Mutating a minibinder against the plasmid-encoded RepA protein

The target is the plasmid-encoded RepA protein of Gammaproteobacteria.

Target sequence: MLKGSALALDIYAWLAHRLHRIEGRPVILYWMKLREQFAQEYSGKNADKDFKRAFMPALKQVLSVYPAAKVEQVKGGLLLYCSPPPIPYKS

Starting binder sequence: HDDDDDISFKEFRTILRAAISSVRADARKRLGGSASEDEVRAYLKKMSRKEFARLARKSLEKLGKKYGFGKYWSAIIHVIMAYFFIIQ

This is the structural model for those sequences.
Amino acid sequence: MLKGSALALDIYAWLAHRLHRIEGRPVILYWMKLREQFAQEYSGKNADKDFKRAFMPALKQVLSVYPAAKVEQVKGGLLLYCSPPPIPYKS
Amino acid sequence: HDDDDDISFKEFRTILRAAISSVRADARKRLGGSASEDEVRAYLKKMSRKEFARLARKSLEKLGKKYGFGKYWSAIIHVIMAYFFIIQ
């Protein structure tokens, strides 16, 4: 199924932009908040469950190309830790 | 402070999507202009990483004149390479 590649790009861009800006304690994001940020077509009674089903495989693809990303699935959502960018800046 | 170096997620996402679209458009042009999305995808998957990097750099040169990528060039190239060779 090809729908995940657009989502994976969005997740990659988001983590690359967001993770290095985290200061102090890790940030928890619940599925409803993640769906609000990434959902373009998920609605209705089971929106969060349907979104999670599409989101997690896309997230796994992103983590395979961004190994420094410290992201943990927790009950209810994701836990994000401060992480360096996917490529260090060159001097 | 650091507000000159901070781009928003929305801006970064927009630039990345435009860059990917530009690479696809240039690939389609090489195929004669009427290639389907599947044909373009297959063509790009057959490219060596060296050939792809050359295509992407040319496609992004035009876009970089418009947006002024500055120090984000390497980040943009890296995300595009990962997208086309691993994610897609």
């Amino acid at each position: 199924m090809l729908k995940g590649s657009a989502l994976a790009l969005d997740i990659y861009a988001w983590l690359a932009h967001r993770l290095h800006r985290i200061e102090g304690r890790p940030v928890i994001l619940y599925w409803m908040k993640l769906r609000e940020q990434f959902a373009q077509e998920y609605s209705g009674k089971n929106a969060d469950k349907d979104f999670k089903r599409a989101f997690m495989p896309a997230l796994k693809q992103v983590l395979s190309v961004y190994p420094a990303a410290k992201v943990e699935q927790v009950k209810g959502g994701l836990l994000l830790y401060c992480s360096p960018p996917p490529i260090p800046y060159k001097s | 402070h650091d507000d000159d170096d901070d781009i928003s997620f929305k801006e970064f996402r927009t630039i990345l999507r435009a860059a990917i679209s530009s690479v696809r458009a240039d690939a389609r042009k090489r195929l004669g202009g009427s290639a389907s999305e599947d044909e373009v995808r297959a063509y790009l998957k057959k490219m060596s990483r060296k050939e792809f990097a050359r295509l992407a750099r040319k496609s992004l040169e035009k876009l970089g004149k418009k947006y002024g990528f500055g120090k984000y060039w390497s980040a943009i190239i890296h995300v595009i390479m990962a997208y086309f060779f691993i994610i897609q």

All structures here are computed, so every effect on binding is a prediction, not a measurement.

The first mutant carries F9L. In the parent, the starting binder, F9 sits in helix 1 against target A13, W14 and H17. The modelled interaction is essentially unchanged, and the parent is kept. Leucine loses A13 but still meets W14 and H17, and binder K71 and S74 pick up target Y89 and I87. An aromatic ring seems dispensable here.

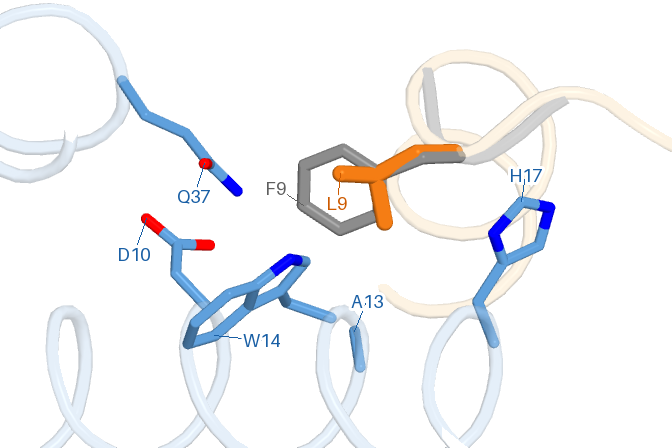
F9L near target A13, W14 and H17, with the old side chain gray, the new one orange and target residues blue. Dashes in these pictures mark polar contacts in a single prediction; the text goes by what most predictions agree on, which may be fewer bonds.

The next mutant combines S8K, F9Y, F12L and L16M. Binder S8 grazes target H17, F9 covers the A13 patch, and F12 and L16 both touch A13. The modelled interaction gets weaker, and no reliable complex emerges. Reshaping neighbouring hydrophobic residues together may spoil their fit.

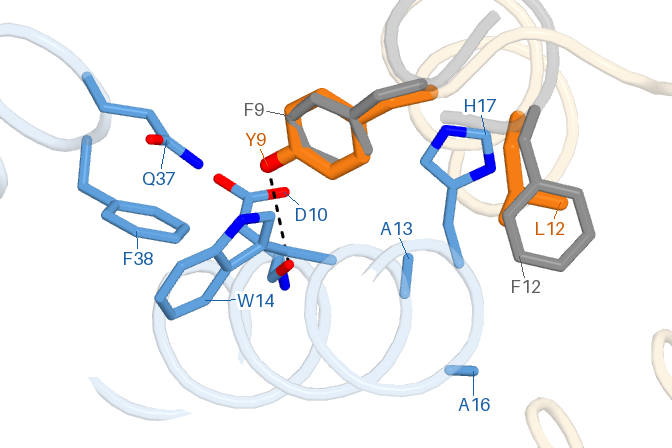
F9Y and F12L near target A13, W14 and H17.

D6S, I7Y and S74D come next. In the binder's opening loop, D6 forms a salt bridge with target R21 and I7 has a backbone hydrogen bond with H17; S74 in helix 4 brushes target I87. The modelled interaction weakens, leaving the binder's placement uncertain. Serine cannot make the salt bridge, which is one possible cause.

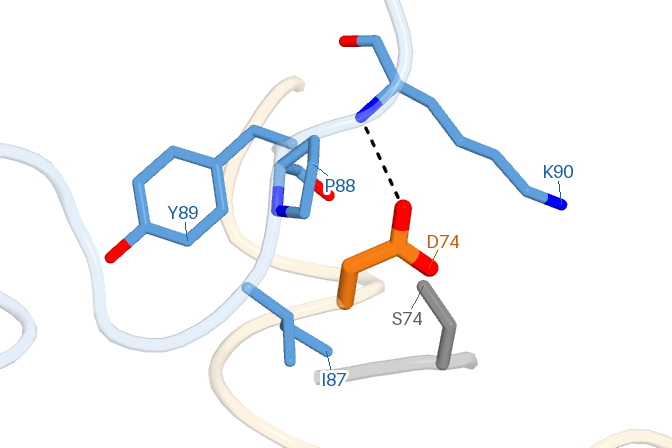
S74D near target I87, P88 and Y89.

F9L returns alongside L16Q and Y83F. Binder F9 and L16 share target A13, while Y83 rests on S5 and L9. The result is a weaker modelled interaction with no dependable geometry. Since F9L alone is tolerated, suspicion falls on the polar glutamine, the lost tyrosine hydroxyl or the combination.

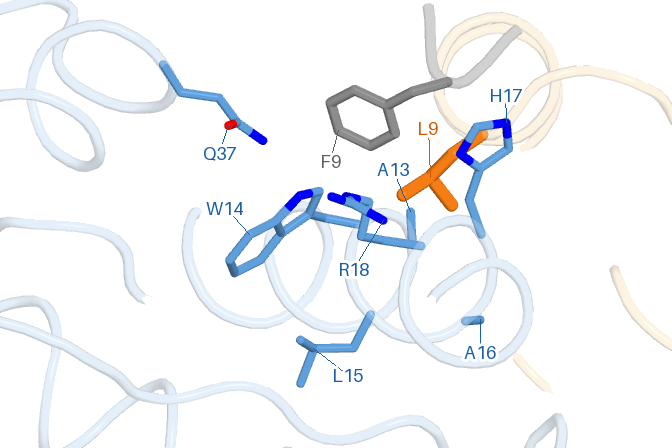
F9L near target W14 and H17, with the mutant laid onto the parent's pose.

Another mutant joins D6K, F12H, V79R and I87D. Binder D6 pairs with target R21, F12 touches A13, V79 touches Y12, and binder I87 lies on A8 and Y12 with a backbone hydrogen bond to Q61. The modelled interaction is weaker and the docking unresolved. Lysine would repel R21, and burying charges on a nonpolar surface is usually costly.

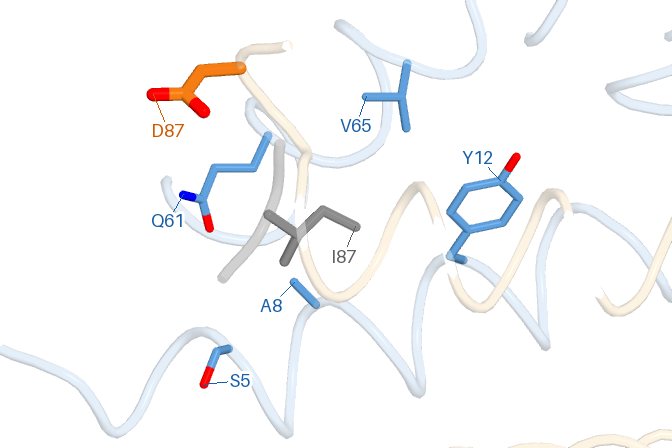
I87D near target A8, Y12 and Q61, with the mutant laid onto the parent's pose.

F9I, F12Y, R13Y and L16K all fall in helix 1. Binder F9, F12 and L16 surround target A13, and R13 forms a salt bridge with D10. The modelled interaction gets weaker, without a trustworthy arrangement. Losing the charge pair or bringing lysine to a hydrophobic patch could be responsible.

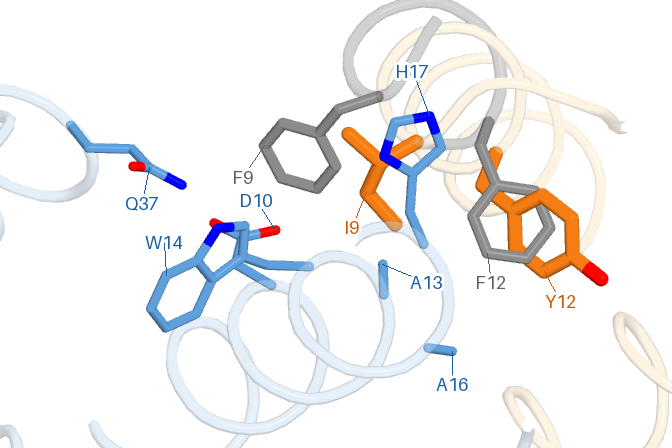
F9I and F12Y near target A13, W14 and H17, with the mutant laid onto the parent's pose.

I7N, F9D, H78M and Y83A span both contacting helices. Binder I7 and F9 meet target H17, H78 hydrogen-bonds to Y12 and touches target I87, and Y83 covers S5 and L9. A weaker modelled interaction follows, with no settled binding mode. Removing large side chains at positions 9 and 83 probably sacrifices packing.

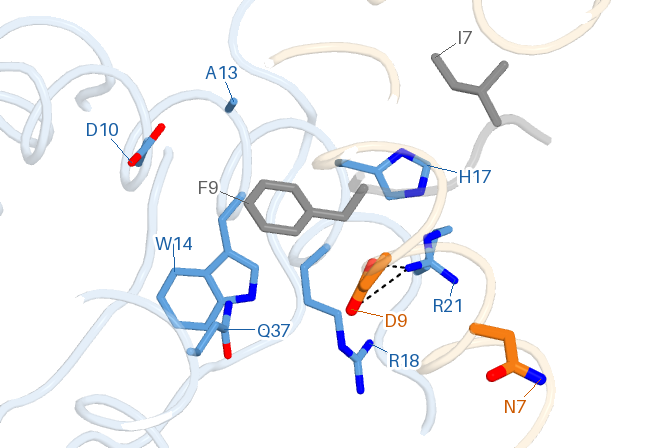
F9D and I7N near target W14, H17 and R21.

D6N, I20Y, Y72L and Q88S are made together. Binder D6 pairs with target R21 and I20 touches L9, while Y72 and Q88 only skim Y89 and S5. The modelled interaction weakens, and the complex is poorly defined. Asparagine lacks the charge for R21, and tyrosine may crowd L9.

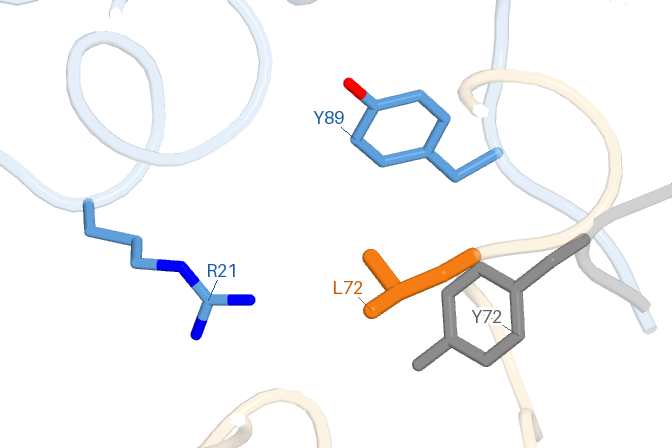
Y72L near target R21 and Y89.

D6N also appears with S8N and I86A. Besides the salt bridge from binder D6, these positions supply a glancing contact with target H17 and packing against V65. The modelled interaction comes out weaker, and the binder finds no clear position. Alanine may be too short to reach V65. Every mutant lacking D6 fares poorly, but none tests that loss alone.

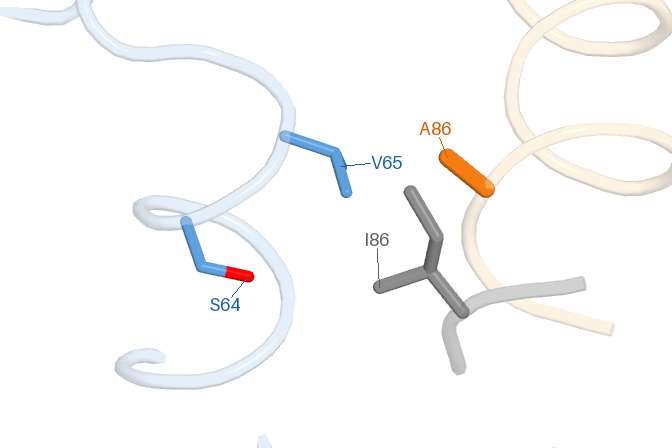
I86A near target S64 and V65.

The next mutant carries R17Y, A75M and M81I. Binder R17 forms a salt bridge with target D10; A75 and M81, in helix 4, make no lasting target contact. The modelled interaction gets stronger, and this mutant becomes the parent. Y17 hydrogen-bonds to D10 and packs against it and L9, M75 reaches the target loop at P85, P86 and Y89, and I81 stays off the interface. The added packing plausibly outweighs the lost salt bridge, though the contributions cannot be separated.

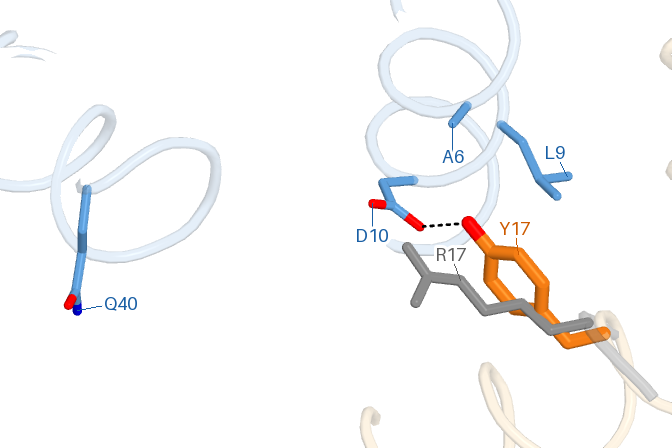
R17Y near target L9 and D10.

V79I adds a methylene group to a helix 4 residue that touches target Y12. The modelled interaction gets much stronger, making this the new parent. Isoleucine still lies against Y12, while binder L16 shifts from target A13 to L9 and M75 trades P85 for target I87. The slightly larger side chain probably fills space better and adjusts how both helices sit.

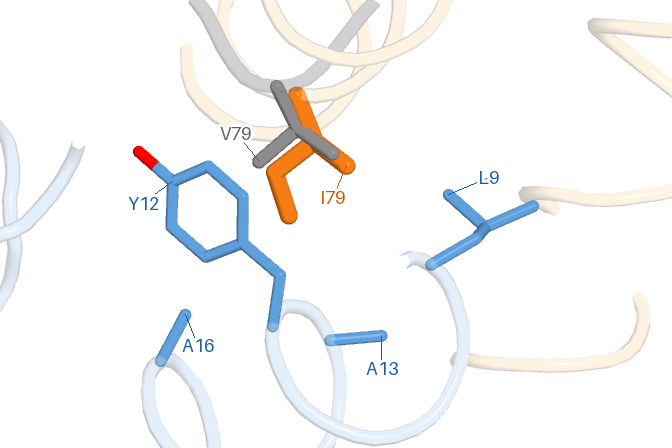
V79I near target L9, Y12 and A13.

F9E, Y72E, M75V and A82W follow. Binder F9 covers target A13, W14 and H17, Y72 touches Y89, M75 lies on P86, I87 and Y89, and A82 faces Y12. The modelled interaction is weaker. E9 hydrogen-bonds to W14, E72 forms a salt bridge with R21, and W82 extends to A8 and V65. However, E9 loses A13, V75 loses target I87, and binder I86 leaves V65. New polar bonds apparently do not repay the disturbed packing.

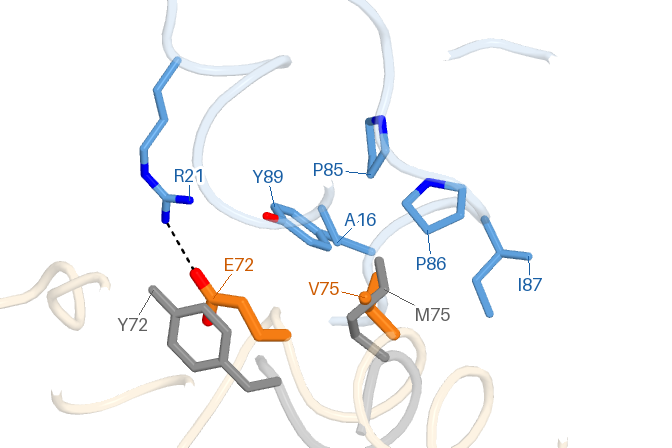
M75V and Y72E near target R21, P86, I87 and Y89.

In the mutant with F12M, R13E and M75A, the original residues contact target A13 and H17, D10, and the P86 loop, respectively. The modelled interaction weakens sharply, and no credible complex forms. Glutamate would repel D10, and alanine probably cannot reach the loop.

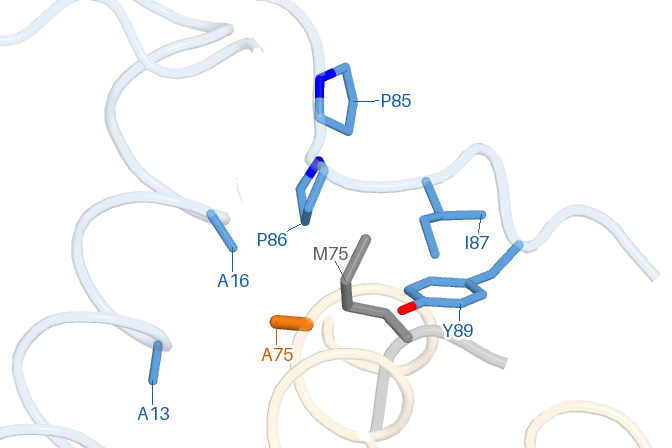
M75A near target P86, I87 and Y89.

Y17M, Y72V and M75K alter a binder tyrosine that touches target L9 and hydrogen-bonds to D10, plus residues that flank Y89. The modelled interaction is much weaker, with the docking left in doubt. Methionine lacks the hydroxyl for D10, valine offers less surface, and lysine brings charge to a largely nonpolar loop; any of these may matter.

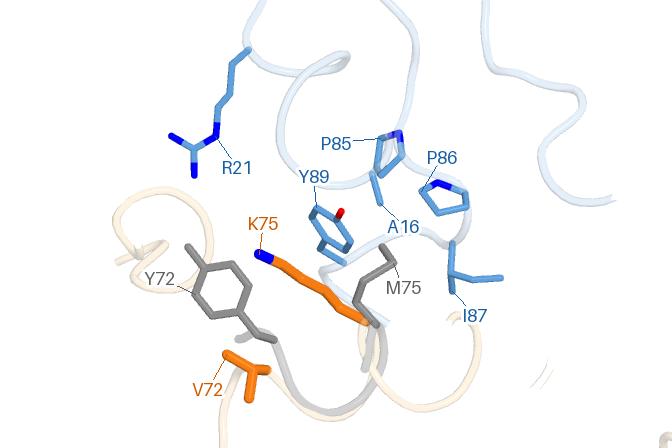
M75K and Y72V near target P86, I87 and Y89.

R13S, I20M, Y72H and Q88H form the next set. Binder R13 pairs with target D10, I20 touches L9, Y72 touches Y89, and Q88 grazes S5. A much weaker modelled interaction results, without a reliable structure. Loss of the salt bridge is a plausible cause, as in the other mutants lacking R13.

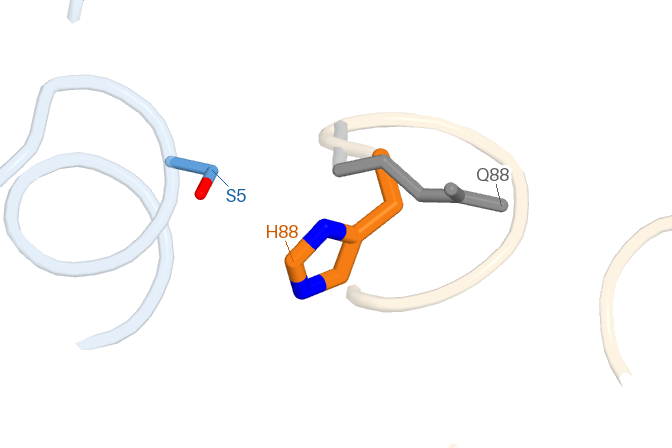
Q88H near target S5, with the mutant laid onto the parent's pose.

Another mutant combines E37D, I77L, I86F and I87L. Binder E37 and I77 have no persistent target contact, I86 touches target V65, and binder I87 meets S5 and A8 with a backbone hydrogen bond to Q61. The modelled interaction gets stronger, and all four mutations pass into the new parent. F86 keeps V65, L87 packs against A8, Y12 and Q61, and binder I79 gains A13. D37 and L77 remain out of contact, so better hydrophobic fit at the binder's C-terminus is the likeliest explanation.

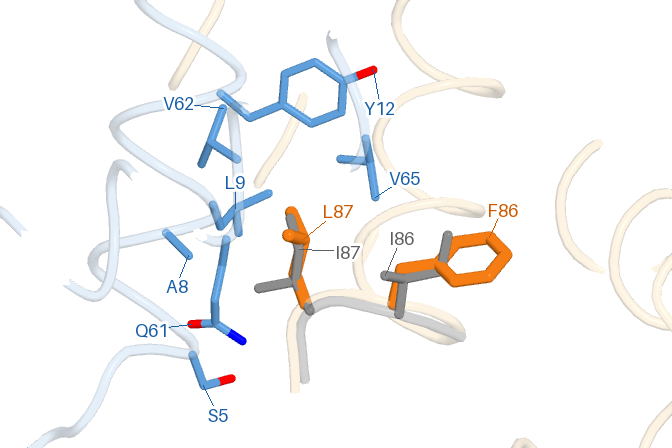
I87L and I86F near target A8, Y12, Q61 and V65.

H78A shortens a binder residue that hydrogen-bonds to target Y12 and touches P86 and I87. The modelled interaction holds about level, so the parent stays. Alanine gives up the hydrogen bond but contacts target P86, I87 and P88, while binder M75 gains H20 and P85 and loses target I87. Repacking along the loop may compensate.

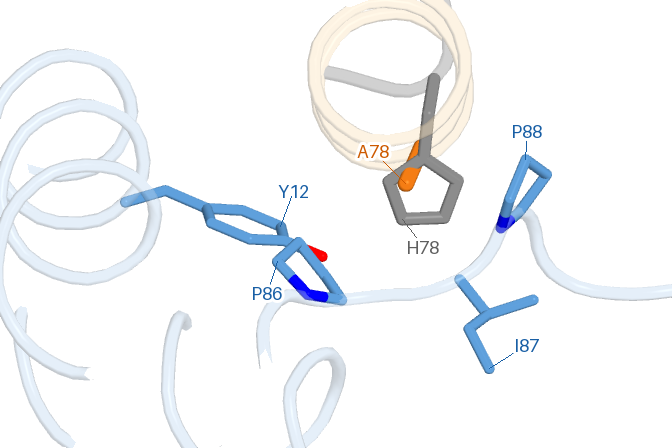
H78A near target Y12, P86, I87 and P88.

F9W, Y83H, F86N and Q88E are tested together. Binder F9 covers target A13, W14 and H17, Y83 covers S5 and L9, F86 touches V65, and Q88 skims S5 and Q61. The modelled interaction gets much weaker. The partners hardly change, so contacts alone do not explain it. Histidine and asparagine may be too polar for the nonpolar residues they face.

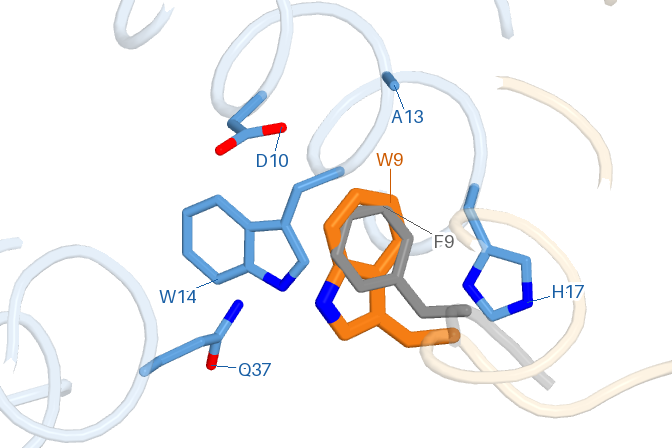
F9W near target A13, W14 and H17.

H78N places an amide where the binder's histidine meets target Y12, P86 and I87. The modelled interaction weakens. Asparagine keeps the hydrogen bond to Y12 and adds one to the backbone of target I87, but packing on that residue is lost from both positions 78 and 75. Since alanine still packs there and is tolerated, nonpolar contact may matter more than hydrogen bonding.

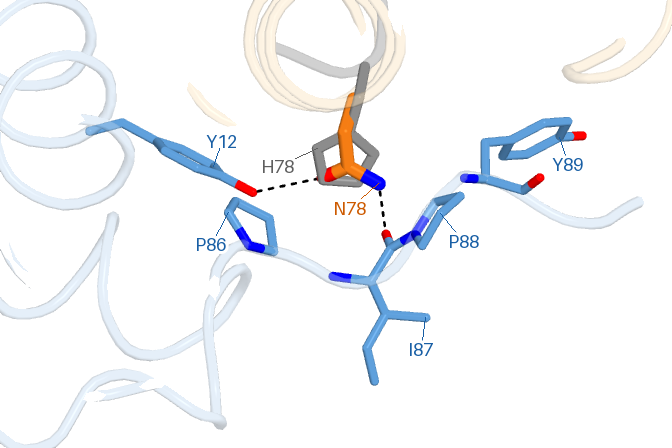
H78N near target Y12, P86 and I87.

The best design carries R17Y, E37D, A75M, I77L, V79I, M81I, I86F and I87L. Its complex is confidently predicted, and its modelled interaction is much stronger than that of the starting binder.

Final binder sequence: HDDDDDISFKEFRTILYAAISSVRADARKRLGGSASDDEVRAYLKKMSRKEFARLARKSLEKLGKKYGFGKYWSMILHIIIAYFFFLQ

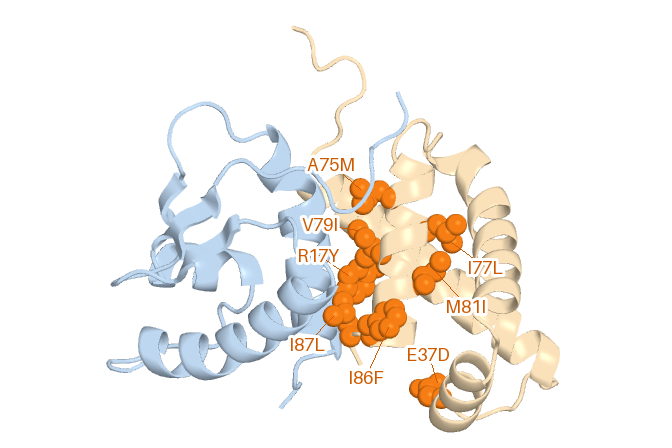
The final complex, with the target pale blue, the binder pale orange and side chains that differ from the start as orange spheres.

The predictions favor close hydrophobic packing along the target helix bearing L9, Y12 and A13. Isoleucine at binder position 79, against Y12 and A13, has the clearest support, because it is a large gain from a single mutation. Binder F12, L16, I20 and Y83 line the same helix, and position 9 accepts phenylalanine or leucine against W14 and H17. Mutations tested only in groups suggest tyrosine at 17 for target L9 and D10, methionine at 75 for the P86 loop, and phenylalanine and leucine at 86 and 87 for V65, A8 and Y12. Position 78 accepts histidine or alanine but not asparagine as readily.

The predictions also favor keeping an acid at binder position 6 for target R21 and a base at 13 for D10, although neither is tested alone. They disfavor like charges facing each other, charged or polar side chains on the hydrophobic patches, and giving up packing for extra hydrogen bonds.